Q: What is the target?

A: It is a BON domain-containing protein from Curtobacterium, possibly just one domain of the full protein.

Q: The target sequence is: MDTRAPHHEAPSTVRGRLLQAWSAERSLDASTLDATVRDGRVVLTGDVGCHSDRVTAVGLAEQAAPGLAVENRIVVRGYDCDPDETDAAVTARVTNGITLAVPTAAVAPRVLDHVVTLSGAVGSDADRRSVHAAAARCPGVHFVVDLLVVT

The starting design, a 92-residue minibinder, is: LSRRRREMRRRVRELLSPPEAEIVIEAIEEAGRALGVDPDELELLAASVDDEPGNLGNYRFRHGDMIYDVKVTLDRGDLTLNVVKMPASEAQ

The predicted pose of the binder on its target:
């Protein structure tokens, strides 16, 4: 079988191009990222600091490995992986952040395994967005589930 | 992996780019658990993407007698699921 055709590259060449793309992206801490290329697949591993960084890392990998199936095993750290952090601690942090950002909000955050559920009422869509941002930025938060009502 | 969960994952992967699809799948499954809903019991009734910046889809799920309308938004690393929960008898 002749593998010189432009649609079939050596796995080490694909991996090298991918690692270079990651290291060239200044917004991305790629220090733990790696790729395993075999059998027409690319498996991505490592960790990043936020969901946006994971989107960036996978997008760069897909650009570097066109025509290969990409399996994303990248983990979002910093908000996910503190073994000493309790849901109660994250809840307190989120509550404080919301109070500072929107002091008039009647919001009851609840945290389970790094997911914040927001219930209650806010006075405007702008206040709702501020509450989202305050919660989403807190260390220990993966993402926000918004059950708020705008009154 | 249940048939409903496999179907949901398939539908999301058809709708979004691979990195976006995996974010949404993870978020839906974790949000289900956080709301006390078994992700294996969520039936995806509808899925679409609008042109709102950062939209990663609008999803309607059924669980028992309840409907959950979920909008997923990613804004500069901040992931939010806006959920509207209603009885199925009130949904159209």
């Amino acid at each position: 079988m002749d593998t010189r055709a432009p649609h079939h590259e050596a796995p080490s060449t694909v991996r090298g191009r991918l690692l270079q793309a990651w290291s060239a992206e200044r917004s991305l801490d790629a220090s733990t990222l790696d790729a395993t290329v075999r059998d027409g697949r690319v498996v991505l591993t490592g960790d990043v600091g936020c969901h946006s960084d994971r989107v960036t890392a996978v997008g760069l990998a897909e650009q570097a490995a066109p025509g290969l199936a990409v399996e994303n095993r990248i983990v979002v750290r910093g908000y996910d992986c503190d073994p000493d952090e309790t849901d109660a601690a994250v809840t307190a942090r989120v509550t404080n952040g919301i109070t500072l950002a929107v002091p008039t909000a009647a919001v009851a955050p609840r945290v389970l395994d790094h997911v914040v559920t927001l219930s209650g009422a806010v006075g405007s869509d702008a206040d709702r967005r501020s509450v989202h941002a305050a919660a989403a930025r807190c260390p220990g938060v993966h993402f926000v589930v918004d059950l708020l009502v705008v009154t | 992996l249940s048939r409903r969960r496999r179907e949901m994952r398939r539908r999301v992967r058809e709708l979004l780019s691979p990195p976006e699809a995996e974010i949404v799948i993870e978020a839906i499954e974790e949000a289900g658990r956080a709301l006390g809903v078994d992700p294996d019991e969520l039936e995806l009734l509808a899925a679409s993407v609008d042109d709102e910046p950062g939209n990663l889809g609008n999803y309607r799920f059924r669980h028992g007698d309840m409907i959950y309308d979920v909008k997923v938004t990613l804004d500069r690393g901040d992931l939010t699921l806006n959920v509207v929960k209603m009885p199925a008898s009130e949904a159209q």

Where is the site?

A: It centres on the target strand running from F143 to D146, with V115 and the helical H132 nearby. The starting binder meets it mainly through helix 2 and strand 4. All structures and binding effects here come from computation, not from experiment.

Q: The first step is A34V+L35W+D78F+V83K. In binder helix 2, A34 touches target V115 and L35 touches V145. In strand 4, D78 meets target A136, while V83 contacts V145 and L147 and makes a backbone hydrogen bond with D146. What happens?

A: This variant is predicted to bind far worse, with no reliable placement on the target. Extra bulk or charge at nonpolar contacts may be responsible, but no single substitution can be blamed. The starting design remains the parent sequence, the best so far on which each step builds.

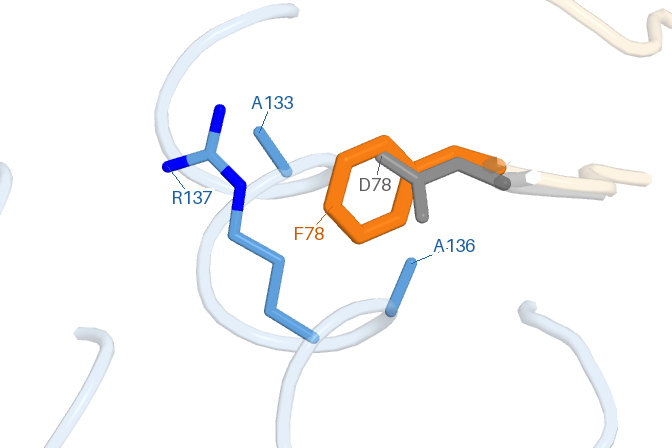
D78F near target A133, A136 and R137, with the variant overlaid on the earlier pose (old side chain gray, new orange, target residues blue). These views use one predicted model apiece and draw its polar contacts as dashes; only those that persist from model to model count as bonds in the text.

Q: What about E26N+A27K+E30P+A31L, all in helix 2? Binder E26 forms a salt bridge with target R54, A27 and E30 lie against F143, and A31 grazes F143 and V145.

A: The set is predicted to diminish binding sharply and is dropped. No dependable complex emerges. Proline could disrupt the helix, and the larger residues at 27 and 31 could crowd target F143, but these effects cannot be separated.

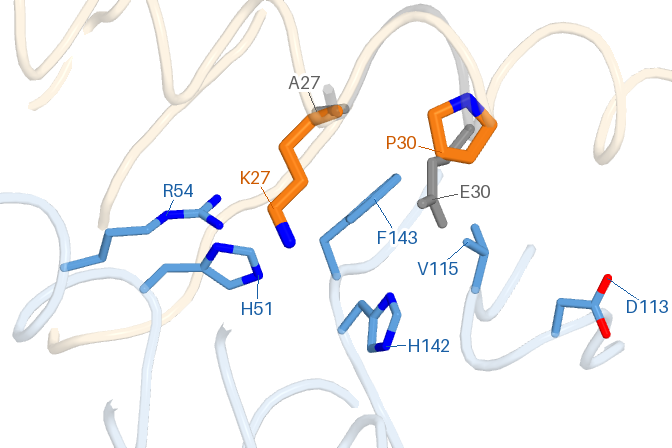
A27K+E30P, overlaid on the earlier pose, near target H51, R54, D113, V115, H142 and F143.

Q: And E30R alone, replacing the glutamate that rests on target F143?

A: It is predicted to boost binding greatly and becomes the parent sequence. Binder R30 keeps the F143 contact, adds V115 and H142, and hydrogen-bonds to H142 and the backbone of D113. Arginine probably suits this spot because its long stem can cover nonpolar surface while its tip donates hydrogen bonds.

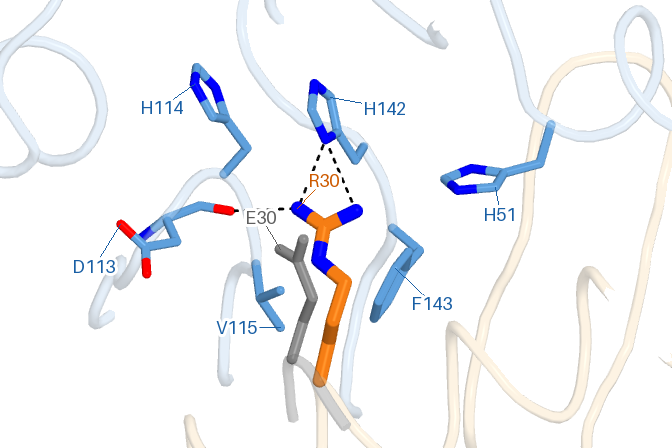
E30R with target D113, V115, H142 and F143.

Q: What does L35D do? In the parent sequence, this helix 2 leucine touches target V145 and L147.

A: The variant is predicted to bind worse and is not kept. Binder D35 forms a salt bridge with target R110 instead, and binder L81 trades F143 for V145. An exposed ion pair seems a poor exchange for the leucine's hydrophobic contacts.

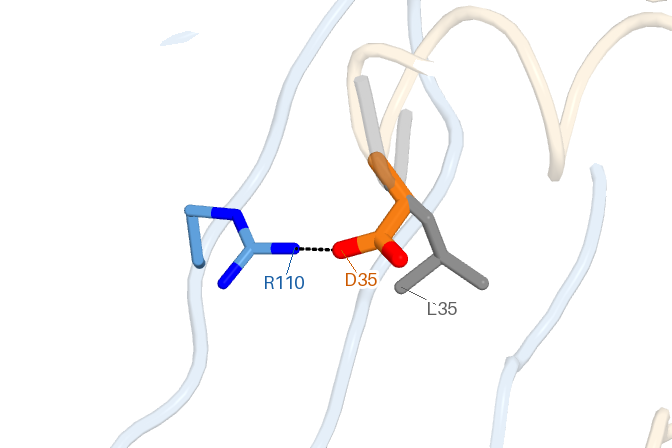
L35D and target R110, with the old binder overlaid on the new pose.

Q: How about R76N, in a binder loop with no consistent target contact in the parent sequence?

A: Predicted binding is about the same, so R76 stays. The pose shifts: the asparagine brushes target N72, binder I23 meets target R77, and binder L74 meets target V75. These new contacts apparently bring no net benefit.

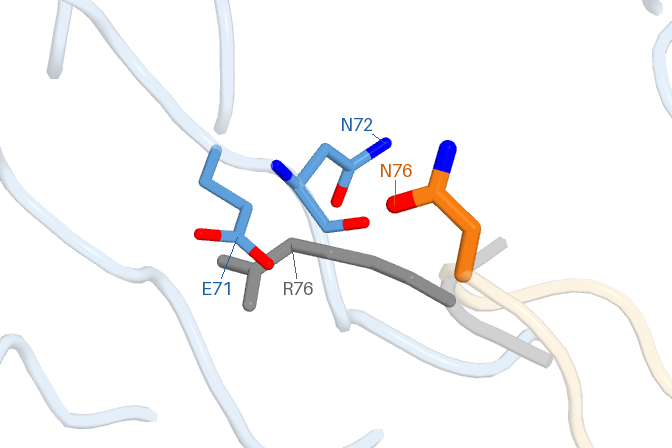
R76N near target E71 and N72, with the old binder overlaid on the new pose.

Q: Next is P19F+I23L+A31W+L81E. In helix 2, P19 has no stable contact, I23 touches target V55, and A31 skims F143 and V145. In strand 4, L81 lies on target F143 and shares backbone hydrogen bonds with V144 and D146. What is the result?

A: Together they are predicted to diminish binding severely, and the parent sequence stands. The binder cannot be placed with confidence. A glutamate facing nonpolar surface and a tryptophan in alanine's space are both plausible causes, though neither is isolated.

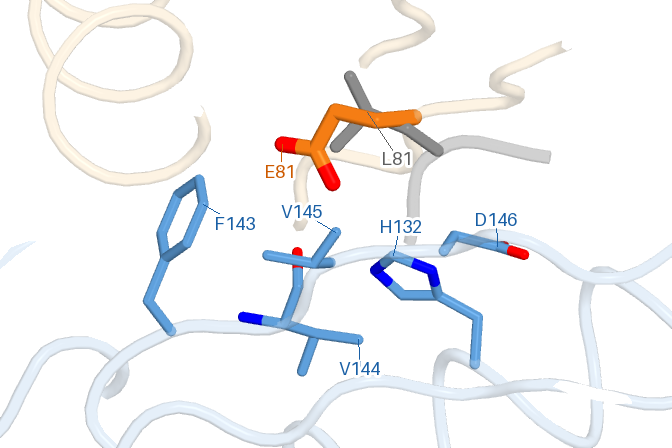
L81E with target H132, F143, V144, V145 and D146.

Q: What if the only substitution is L81W, at that same leucine beside target F143?

A: This is predicted to bind far worse and is discarded. Again there is no trustworthy pose. Tryptophan is hydrophobic too, so the likely problem is size: its rings may not fit while the two backbones stay paired.

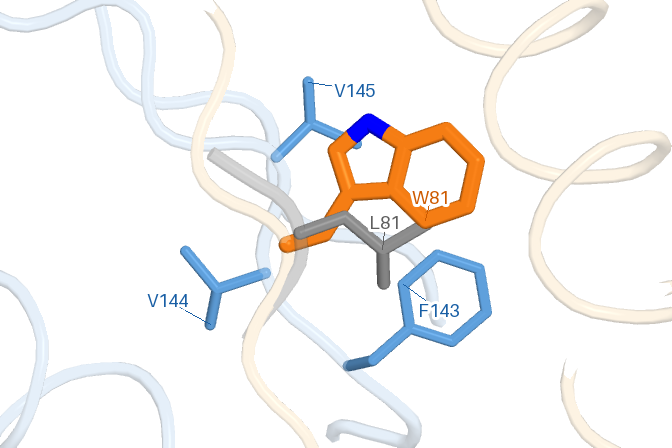
L81W with target F143, V144 and V145.

Q: And I23L by itself, where the isoleucine touches target V55?

A: It is predicted to leave binding essentially unchanged and is not adopted. Binder L23 contacts target H51 instead, while binder E26 gains contact with F143 and L81 loses it. The similar side chains seem interchangeable, so I23L is unlikely to explain the earlier combination's result.

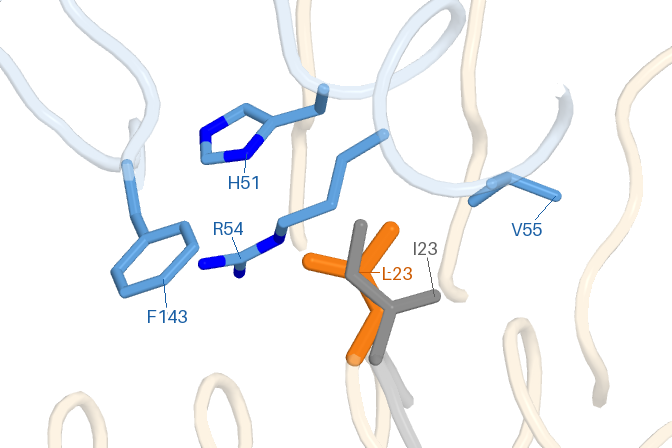
I23L with target H51, R54, V55 and F143.

Q: What happens with A34F, at the helix 2 alanine against target V115?

A: A large loss of binding is predicted, so A34 stays. The variant has no well-defined pose. The helix probably sits too close to the target here to accommodate a phenyl ring.

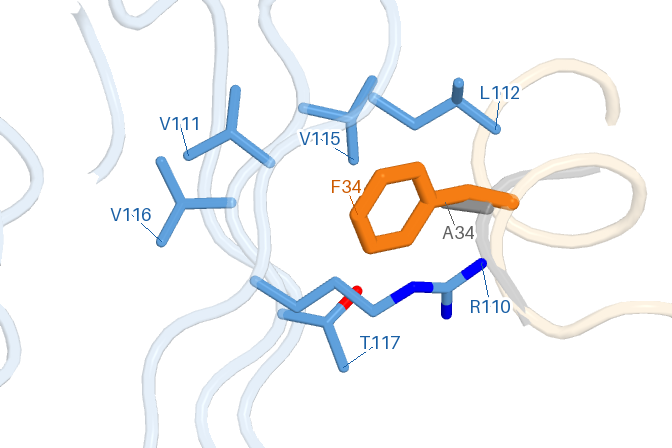
A34F, overlaid on the earlier pose, near target R110, L112, V115 and T117.

Q: And N82F? In the parent sequence, this strand 4 asparagine only lightly touches target R128, H132 and D146.

A: N82F is predicted to bind better and joins the parent sequence. The ring rests against target D146, and binder T80 gains a hydrogen bond to H132. Side chains alternate along a strand, so 82 points away from L81's side and may have more room. Phenylalanine also favors strand geometry, which could steady the pairing.

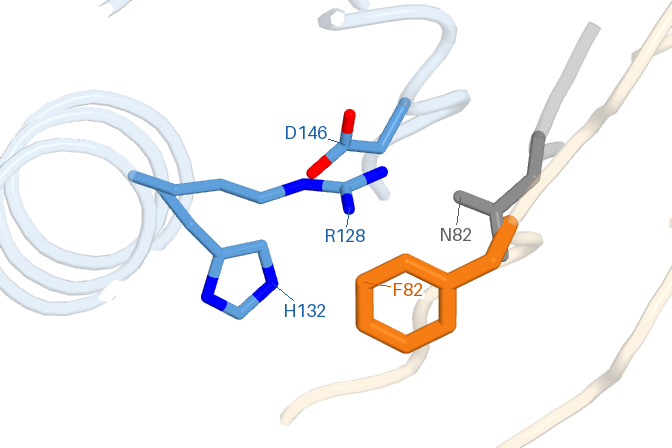
N82F with target R128, H132 and D146.

Q: What about E26R+A46E+G64R+T80S? Binder E26 now hydrogen-bonds to target H51. A46 in strand 1 and G64 in a loop have no regular contacts. T80 hydrogen-bonds to target H132 and touches both it and V144.

A: The combination is predicted to boost binding, and all four are carried forward. The pose shifts, binder R26 just reaches target S31, and S80 keeps only the H132 hydrogen bond. Binder E46 and R64 make no lasting contact. The contacts do not explain the gain, and no substitution can be credited individually.

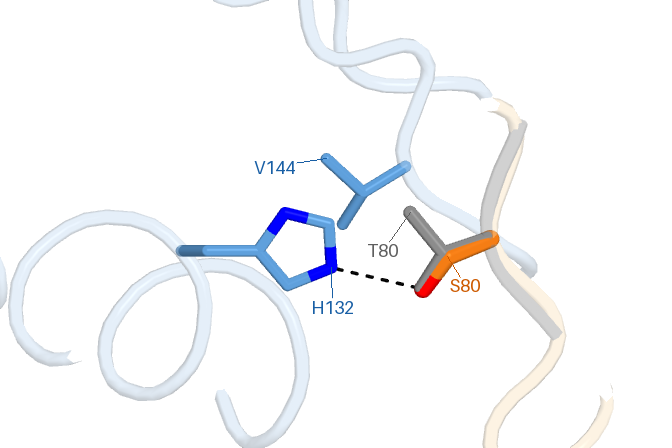
T80S with target H132 and V144, with the old binder overlaid on the new pose.

Q: Does L74D matter? This strand 3 leucine has no persistent contact with the target.

A: Predicted binding hardly moves, and the parent sequence is retained. The aspartate finds no steady partner either, which suggests the position lies outside the working interface.

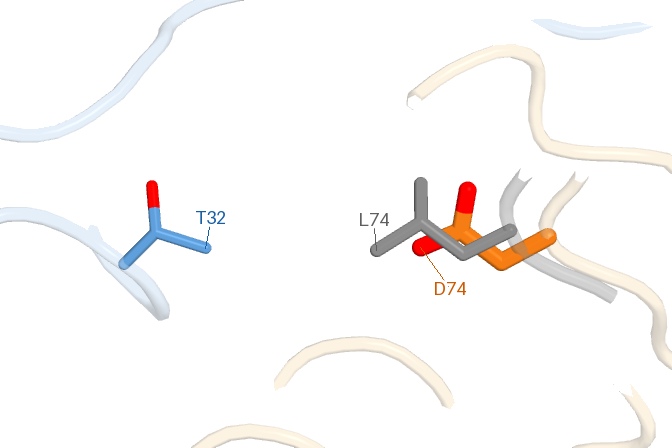
L74D and target T32.

Q: What comes of E22S+I23Y+L74S+D78K? Binder E22, in helix 2, grazes target S31, while I23, L74 and D78 now lack stable contacts.

A: The variant is predicted to bind about as well, and none of these is kept. The pose shifts, binder K78 brushes target V141 and H142, and binder L79 loses its F143 contact. The other new residues engage nothing consistently. These positions look peripheral, although opposing effects could cancel.

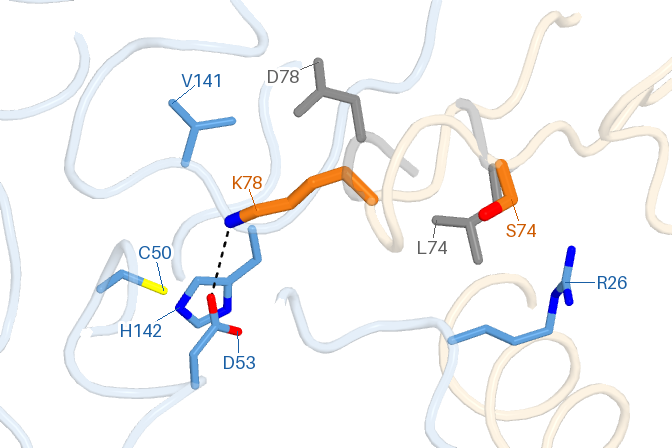
D78K+L74S near target R26, C50, D53, V141 and H142, with the old binder overlaid on the new pose.

Q: And R26K, where the binder's arginine makes only slight contact with target S31?

A: No real change in binding is predicted, so R26 stays. Yet the lysine forms salt bridges with target D29 and D47 and touches T32. Ion pairs at an exposed rim may do little more than repay the cost of shedding water.

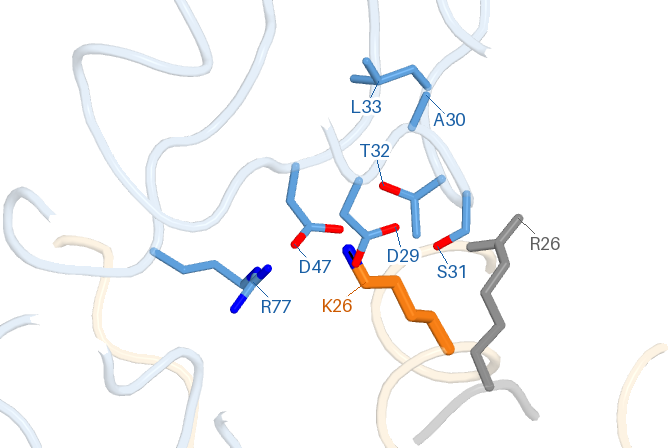
R26K with target D29, S31, T32 and D47.

Q: What does V83Q do? This strand 4 valine touches target L147 and makes a backbone hydrogen bond with D146.

A: It is predicted to diminish binding greatly and is rejected. Binder Q83 keeps both interactions. Elsewhere, binder R30 gains a salt bridge with target D113 and A31 meets F143, but L35 loses V145. These contacts do not readily account for so large a drop. Perhaps the branched, nonpolar valine supports the strand and nearby hydrophobic packing better than a flexible amide.

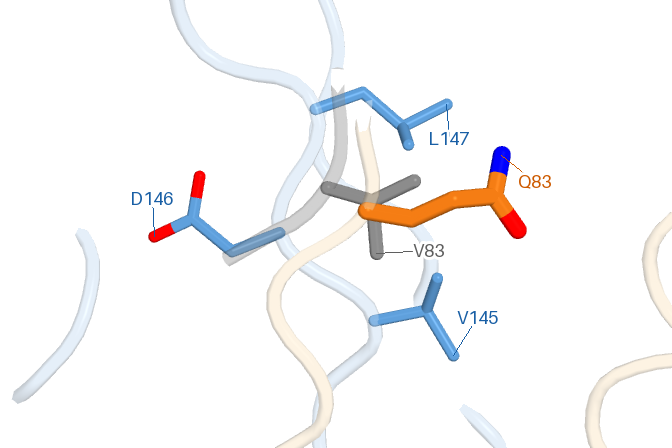
V83Q with target V145, D146 and L147.

Q: How does L74E fare, at the strand 3 leucine with no regular target contact?

A: It is predicted to bind much like the parent sequence, which stays as it is. The pose shifts, but the glutamate remains unengaged. As with aspartate, there seems to be little here to gain or lose.

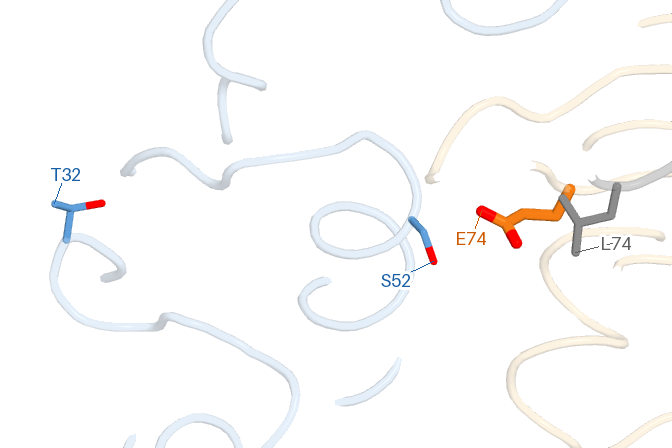
L74E with target T32 and S52.

Q: And P19Y? This helix 2 proline makes no consistent contact in the parent sequence.

A: The predicted effect on binding is negligible, so P19 is retained. Despite a shifted pose, the tyrosine finds no lasting partner, presumably because it lies too far from the core of the site.

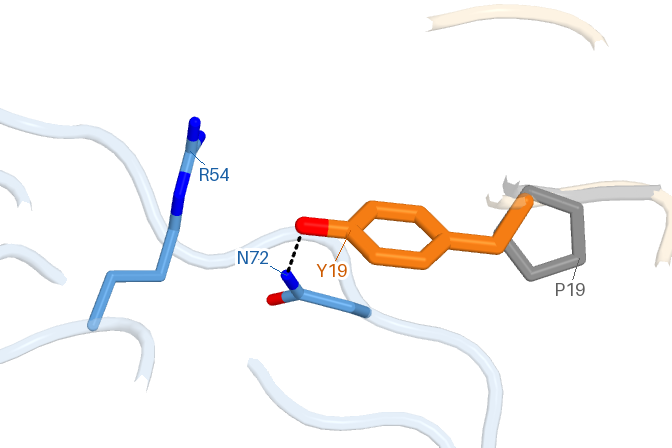
P19Y near target R54 and N72, with the old binder overlaid on the new pose.

Q: Which design is best overall?

A: The one carrying E26R+E30R+A46E+G64R+T80S+N82F. It is predicted to bind far better than the starting design, with a confidently modelled interface.

Its sequence is: LSRRRREMRRRVRELLSPPEAEIVIRAIERAGRALGVDPDELELLEASVDDEPGNLGNYRFRHRDMIYDVKVTLDRGDLSLFVVKMPASEAQ

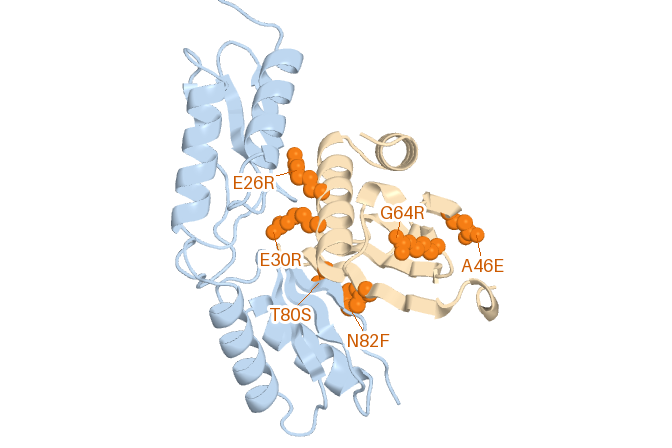
The whole final complex, with the target pale blue, the binder pale orange and side chains that differ from the start as orange spheres.

Q: What does this target want from a binder?

A: The predictions favor a strand that pairs with the backbone of target V144 and D146, here through binder L79, L81 and V83. Moderately sized nonpolar side chains suit these positions, covering target F143, V145 and L147. On the strand's other face, they favor phenylalanine at 82 against target H132 and D146, while serine or threonine at 80 can hydrogen-bond to H132.

From the helix, they favor arginine at 30, reaching target H142 and the D113 backbone, a small residue at 34 against V115, and leucine at 35 against V145. Binder A27 also lies on F143, though it is never varied alone.

They disfavor large rings at binder positions 34 and 81, aspartate at 35 and glutamine at 83. The individual substitutions at 19, 23, 26, 74 and 76 make little predicted difference, even when they add salt bridges, so a close fit along the target strand appears to matter more than extra contacts at the rim.